Scientist: This mostly helical site mixes greasy methionine, valine and alanine side chains with charged and polar ones. How does a nanobody cover the first kind without depriving the second of partners? The target is a DUF971 domain-containing protein from an Acidimicrobiia bacterium, and both chains are numbered sequentially, with no antibody scheme.

Target: MSTFPQRIEVNEGTRVDITWDDGTETSYPARQLRVACMCAGCREPVGQAALQALLAGDDPITITETALVGGYALRFVFGPDGHGTGVYPLEDLRAMTESTAQ

Starting nanobody: EVQLVESGGGVVQPGGSLRLSCVASRITFRIHSMAWYRQTPGNQRDWLATITYNGKQFYADSVKGRFTVSRDNAKNTVYLQMNSLRPEDTALYYCRDLDDGYWGQGTLVTVSS

Predicted starting complex, target first:
Amino acid sequence: MSTFPQRIEVNEGTRVDITWDDGTETSYPARQLRVACMCAGCREPVGQAALQALLAGDDPITITETALVGGYALRFVFGPDGHGTGVYPLEDLRAMTESTAQ
Amino acid sequence: EVQLVESGGGVVQPGGSLRLSCVASRITFRIHSMAWYRQTPGNQRDWLATITYNGKQFYADSVKGRFTVSRDNAKNTVYLQMNSLRPEDTALYYCRDLDDGYWGQGTLVTVSS
């Protein structure tokens, strides 16, 4: 079973939609992706505190850039804070939806 | 609409332990990240701990080593185990659904002799 994206769209900066090469489609609010970030900075208390302060405000979380990394992951740059150090393996992205991956 | 209900608060002595629970309804809990906060009068809510949808845990320095966040997806519940409680831990404790931004109503913890 293939898990490679055929099409990746960032819709209005607030959602990422992926069409996979097995024909399934998944959708990810930017906020969901931002709260799930596992980069080294987000693992530190100061990075988590900064994220939590951002989430307490009224500004929507957005995605301003996407990139495929090494053919097996995606990287996003988020607004409004410019956070861009998170890398999301493709298999982890499929696990983040209500539908379980096959 | 998301509803979050905290419970387990109460009065304990210094050095004691409590376990807080937060039951979520009307969400796909398995894919949501959850957090605990606390608030004292006249102050903003302080972040304490986060547990991601896939079980990764983060803690504020003030509670690291004393508090443990966990989740039970079958029960739509997130927990906060609080050990070695101190008087400065007295506060109203809230859970939050980070994905949707909703807050619970809070449960009061009082640590006093």

Colleague: Every structure and outcome here is a model's prediction, untested by experiment. Each variant is built on and compared with the incumbent, the best design so far.

Scientist: With R30P+R96Y, would the binder hold the target more firmly?

Colleague: No, less firmly, the model predicts. In the starting design, binder R30 and R96 hydrogen-bond to the target backbone at T97 and L55, respectively. The variant cannot be placed reliably. Losing those bonds may outweigh removing R96's positive charge from beside target R31.

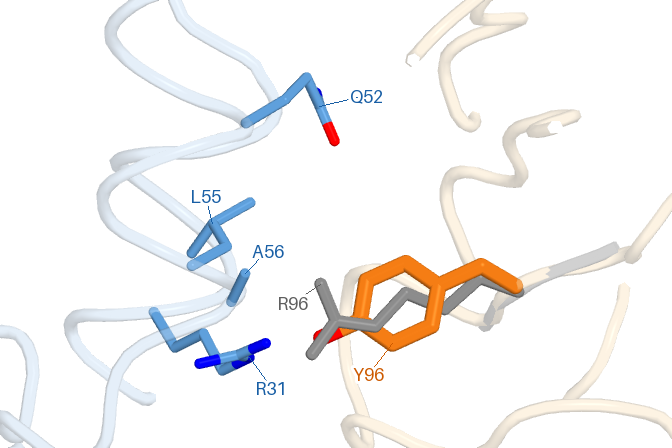
R96Y laid onto the earlier pose near target R31, Q52 and L55, with the old side chain gray, the new one orange and target residues blue. These views use one predicted model apiece and draw its polar contacts as dashes; only those that persist from model to model count as bonds in the text.

Scientist: What does T28I+K56G do to binding?

Colleague: It strengthens predicted binding, so both mutations carry forward. In CDR1, position 28 loses its regular contact with target E98, while in CDR2, G56 only grazes the target M38 that lysine lay against. These thinner contacts don't explain the gain.

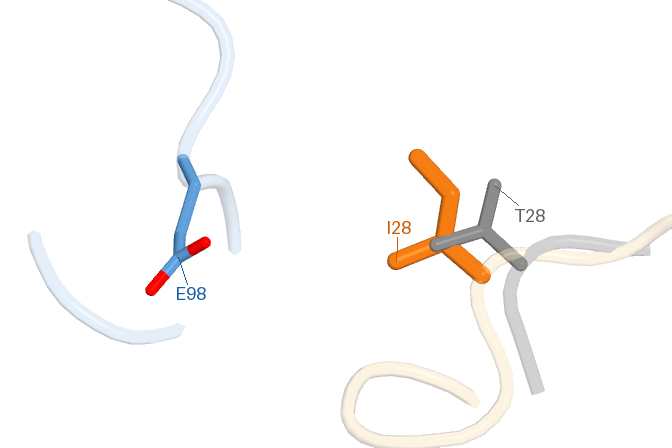
T28I beside target E98.

Scientist: Would F58L+L98F be expected to raise or lower binding?

Colleague: Lower it sharply, most likely. Binder F58 covers target M38, R43 and Q48. In CDR3, L98 rests against target V35 and Q52 and hydrogen-bonds through its backbone to target R31. The variant has no dependable placement, though a ring might overcrowd the leucine's space.

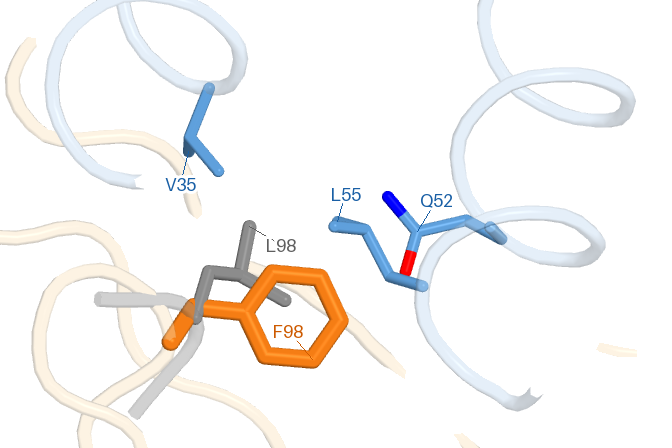
L98F with target V35, Q52 and L55.

Scientist: Does I31Q+G101D bring stronger binding?

Colleague: No, computed binding weakens greatly. Binder I31 lies against target M96 and T97, and G101 skims target R31. The model cannot settle where the variant sits. A polar amide may suit the methionine poorly, or the loop may need glycine's flexibility.

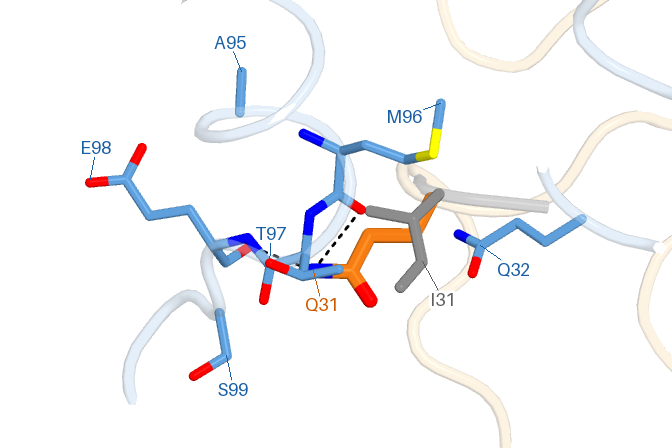
I31Q near target M96, T97 and E98.

Scientist: Would A35G+L98I give a firmer hold?

Colleague: No, a much looser one is predicted. Binder A35 only brushes target Q52, whereas L98 meets both that residue and target V35. No trustworthy arrangement emerges. Isoleucine branches closer to the backbone and may fit differently, while glycine could loosen the binder's strand.

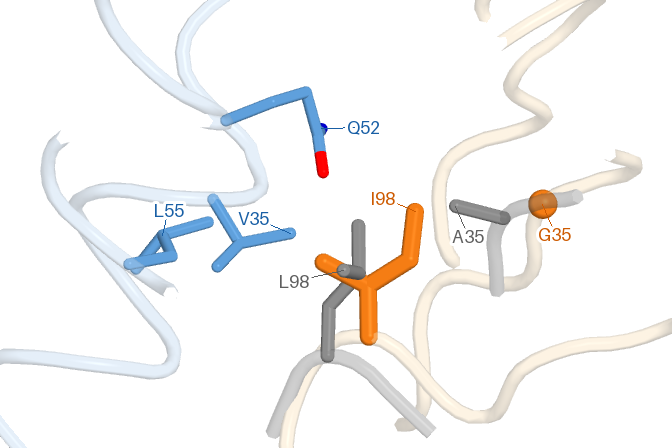
L98I+A35G near target V35, Q52 and L55.

Scientist: How does I31T+Y59R affect binding?

Colleague: It weakens it greatly in the model. Threonine puts a hydroxyl where binder I31 meets target M96 and T97, and arginine adds charge where Y59 grazes target P45. The new contacts are uncertain, but this is another loss involving a polar side chain at 31.

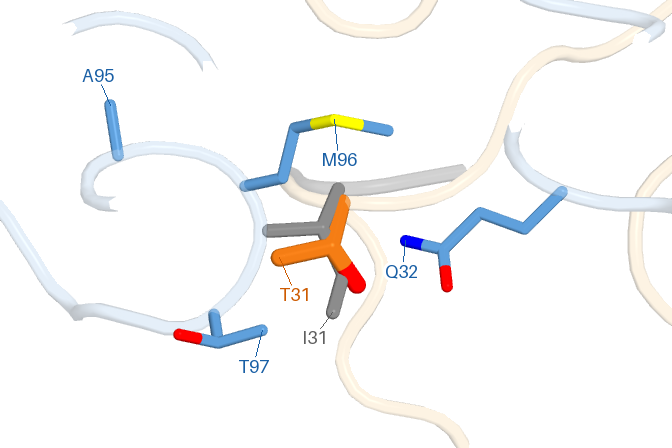
I31T near target A95, M96 and T97.

Scientist: Should S33M+L98D raise binding or lower it?

Colleague: Lower it a great deal, most likely. Binder S33 and L98 both touch target V35, and the variant finds no convincing position. Methionine may be too large there, and aspartate would pay to shed its water against a greasy valine.

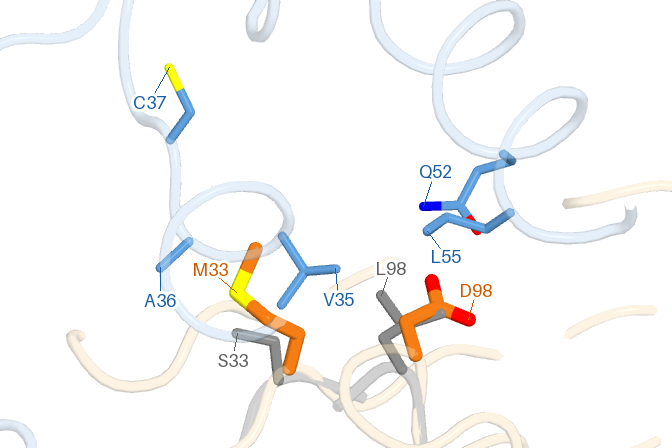
L98D+S33M laid onto the earlier pose near target V35, A36 and Q52.

Scientist: Does stronger binding result from Y53F+Q57I?

Colleague: No, predicted binding weakens. Binder Y53 lies across target A36 and M96, while Q57 has no consistent partner. Phenylalanine keeps the ring, yet the variant's placement is doubtful. The missing hydroxyl or the new isoleucine could be responsible; the contacts don't say.

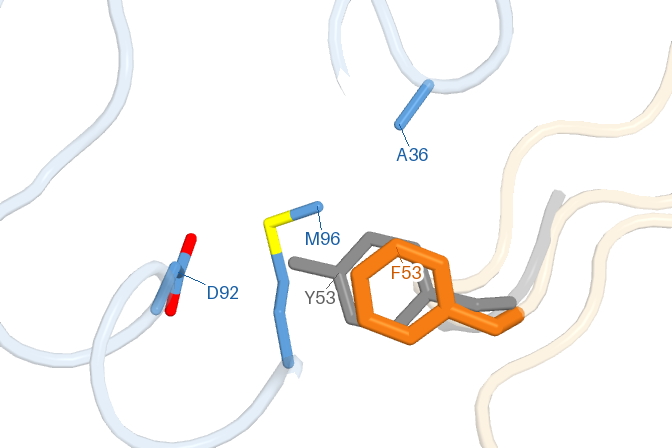
Y53F with target A36, D92 and M96.

Scientist: With T52V+D99N, would the binder grip more firmly?

Colleague: Yes, more firmly by prediction, and this becomes the incumbent. Binder T52 only skims target V35, A36 and M38, whereas valine, with a methyl replacing the hydroxyl, settles against the latter two. N99 keeps the backbone hydrogen bond to target R31 but loses contact with target Q32. Better nonpolar contact is plausible, though neither mutation is isolated.

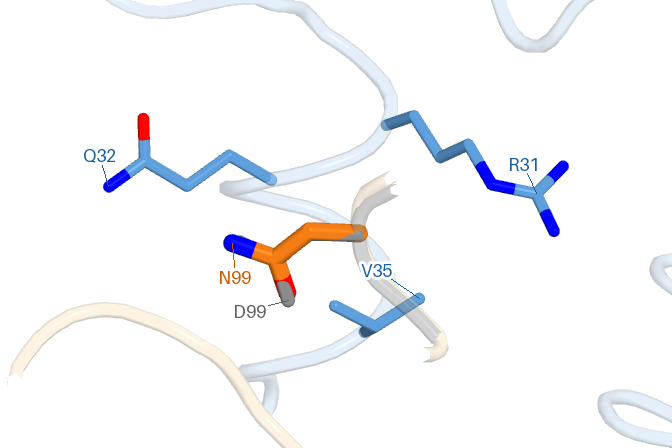
D99N near target R31, Q32 and V35.

Scientist: What does V52T+D100G do?

Colleague: It weakens modelled binding. Binder T52 keeps target A36 but loses M38. Position 100 just brushes target R31 either way, though glycine removes a negative charge near that arginine and may make CDR3 floppier.

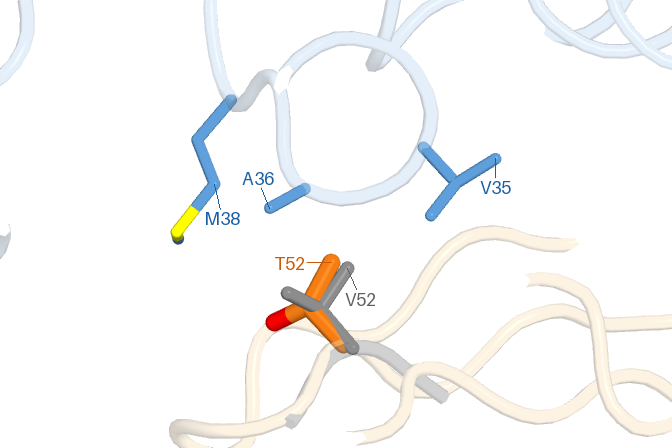
V52T with target V35, A36 and M38.

Scientist: Would Q57Y+F58S be expected to raise or lower binding?

Colleague: Raise it greatly, most likely, and both mutations join the incumbent. Binder S58 gives up the phenylalanine's contact with target M38, still touches R43 and Q48, and adds a hydrogen bond to the target's R43 backbone. Binder Y57 lightly meets target M38 and R43, where glutamine had no regular partner. A small hydroxyl may satisfy that backbone as a ring cannot.

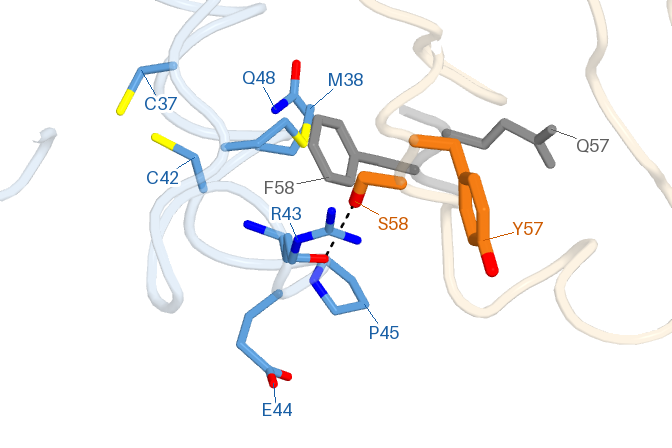
F58S+Q57Y near target M38, R43 and Q48.

Scientist: Does I28T+V52T produce stronger binding?

Colleague: No, predicted binding matches the incumbent, which stays. Either residue at binder position 28 now touches target E98, and T52 retains target A36 and M38, as valine does. Binder S33 gains a hydrogen bond to the target's V35 backbone. These similarly branched side chains seem interchangeable here.

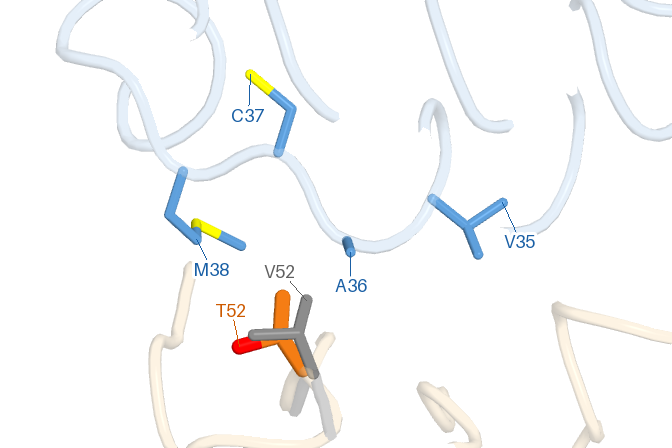
V52T beside target V35, A36 and M38.

Scientist: Would I28P+G56R make the hold firmer?

Colleague: No, it is expected to loosen. Binder P28 still meets target E98. R56 goes beyond glycine's faint contact, lying against target M38 and hydrogen-bonding to its backbone, but it brings positive charge near target R43. Binder T50 gains M38 while losing its Q48 contact and Q52 hydrogen bond, and binder W47 loses target A49. Repulsion and these losses may outweigh the new bond.

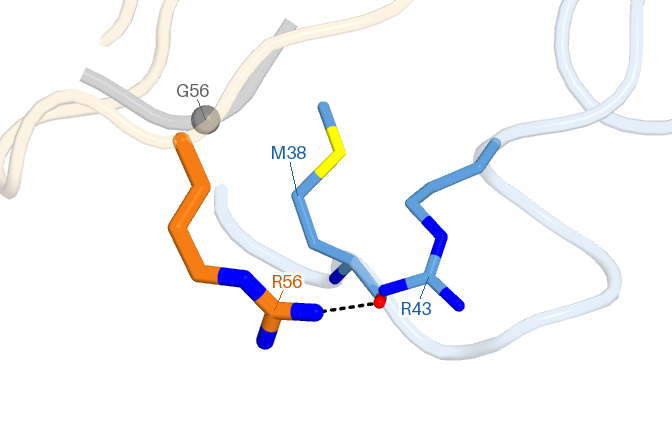
G56R with target M38 and R43.

Scientist: What happens to binding with Y53K+R96Q?

Colleague: It falls steeply in the prediction, with no reliable docking. Lysine replaces the binder's ring over target A36 and M96 with a charged chain. Glutamine removes the like charge near target R31, but may be too short to keep R96's hydrogen bond to the target's L55 backbone.

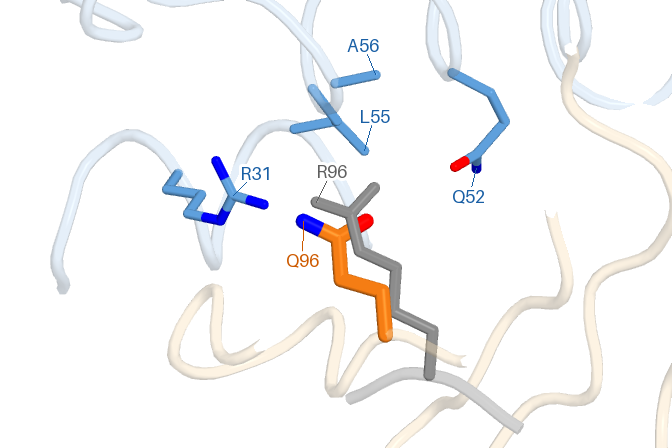
R96Q near target R31, Q52 and L55.

Scientist: Is Y53N+L98I likely to raise or lower binding?

Colleague: Lower it heavily, the model suggests. Binder N53 hardly reaches target A36 and M96, while I98 keeps leucine's contact with target V35 and backbone bond to R31. Binder R96 loses its bond to target L55, although S33 gains one to the target's V35 backbone. The lost ring is a plausible cause, but L98I also appears in an earlier large loss.

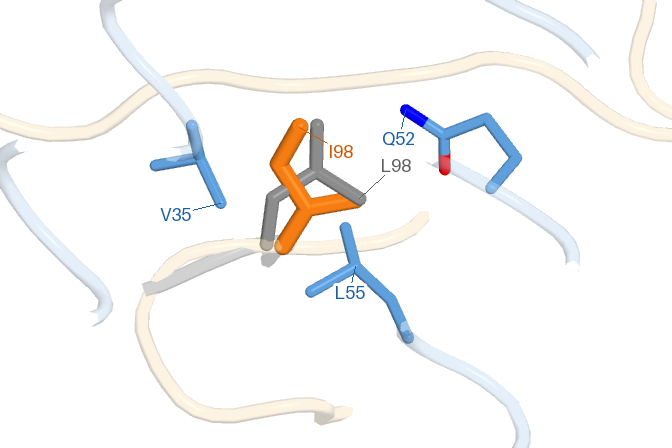
L98I with target V35, Q52 and L55.

Scientist: Does I31G+Y59F bring stronger binding?

Colleague: No, computed binding weakens. Binder G31 gives up target M96 and T97 and makes a backbone hydrogen bond to target Q32. F59 grazes target P45 as tyrosine does. Binder Y53 gains contact and a hydrogen bond with target D92, and N99 reaches target Q32, but these additions apparently don't replace isoleucine's nonpolar cover.

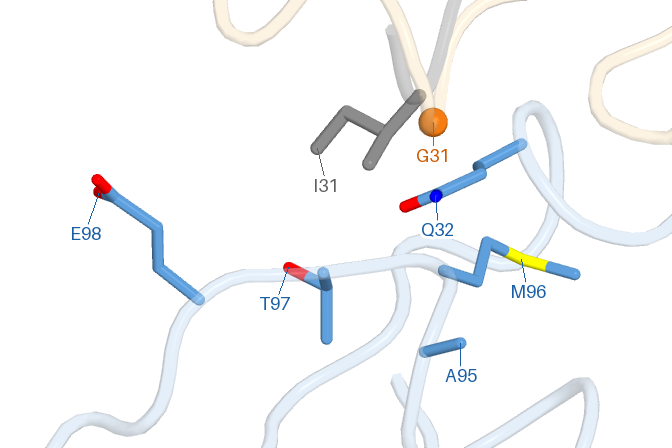
I31G near target Q32, M96 and T97.

Scientist: With G56R+Y57L, would the binder hold on more firmly?

Colleague: No, far less firmly, by prediction. Binder R56 again lies against target M38 and near positive R43, while L57 brushes M38 and loses tyrosine's light touch on R43. Binder Y37 and T50 lose a contact and a hydrogen bond, respectively, with target Q52, and W47 loses target A49. Both variants with R56 disturb this area, suggesting that it shifts the fit.

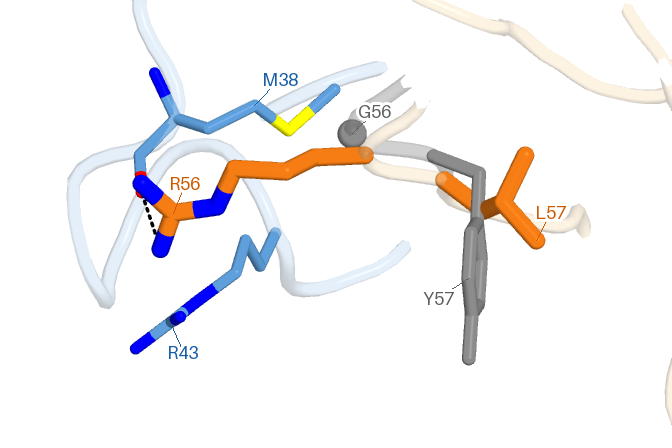
G56R+Y57L beside target M38 and R43.

Scientist: What does I31L+V52T do to binding?

Colleague: Nothing notable; predicted binding holds steady and the incumbent stays. Binder L31 keeps target M96 and T97 and adds E98, so a similar hydrophobe seems to serve. T52 keeps target A36 and M38, and binder S33 again bonds to the target's V35 backbone. With V52T in two neutral variants, D100G looks the likelier culprit in their joint loss.

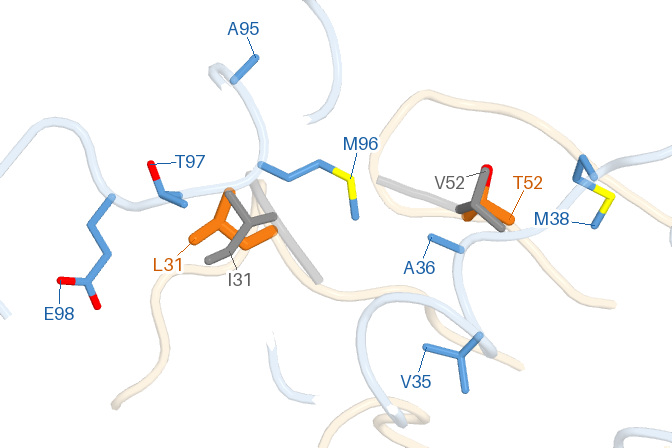
I31L+V52T near target A36, M38, M96 and T97.

Scientist: Would I28T+S58F be expected to raise or lower binding?

Colleague: Lower it, most likely. Binder T28 adds a hydrogen bond to target E98. F58 spreads over target M38, C42, R43 and Q48 but forfeits serine's bond to the R43 backbone. Binder N99 gains target Q32, yet S33 loses V35, W47 loses A49, and T50 loses its bond to Q48. Since I28T appears in a neutral variant, S58F is the likelier cause.

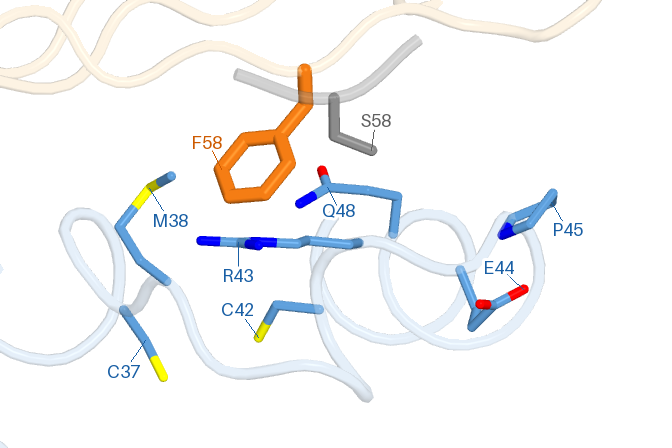
S58F with target M38, C42, R43 and Q48.

Scientist: Which design comes out best overall?

Colleague: The one carrying T28I+T52V+K56G+Q57Y+F58S+D99N. It is predicted to bind far better than the start, with a confidently modelled interface.

Final nanobody: EVQLVESGGGVVQPGGSLRLSCVASRIIFRIHSMAWYRQTPGNQRDWLATIVYNGGYSYADSVKGRFTVSRDNAKNTVYLQMNSLRPEDTALYYCRDLNDGYWGQGTLVTVSS

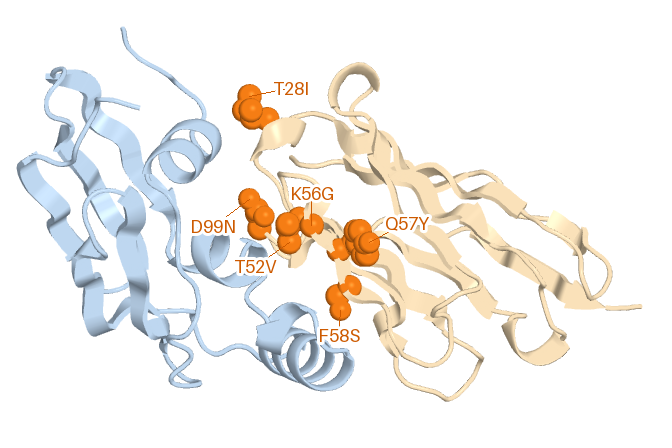
The whole final complex, with the target pale blue, the binder pale orange and side chains that differ from the start as orange spheres.

Scientist: So what does this target want from a binder?

Colleague: With the caveat that every mutation comes paired with another, the predictions favor nonpolar cover over the target's V35, A36 and M96: leucine at binder position 98, tyrosine at 53, and isoleucine or leucine at 31. Valine or threonine suits 52, against target A36 and M38, and isoleucine or threonine suits 28. Near target R43, they favor glycine at 56, tyrosine at 57 and a small, hydrogen-bonding serine at 58.

They also favor keeping the polar anchors. Binder R30 and R96 bond to the target backbone, the backbones of L98 and N99 bond to target R31, and Y37 and T50 bond to target Q52, with framework W47 lying alongside. The changes they disfavor are polar residues or glycine at 31, replacements for Y53 or L98, arginine at 56 beside the target's own arginine, and a bulky ring at 58, even though it touches more of the target.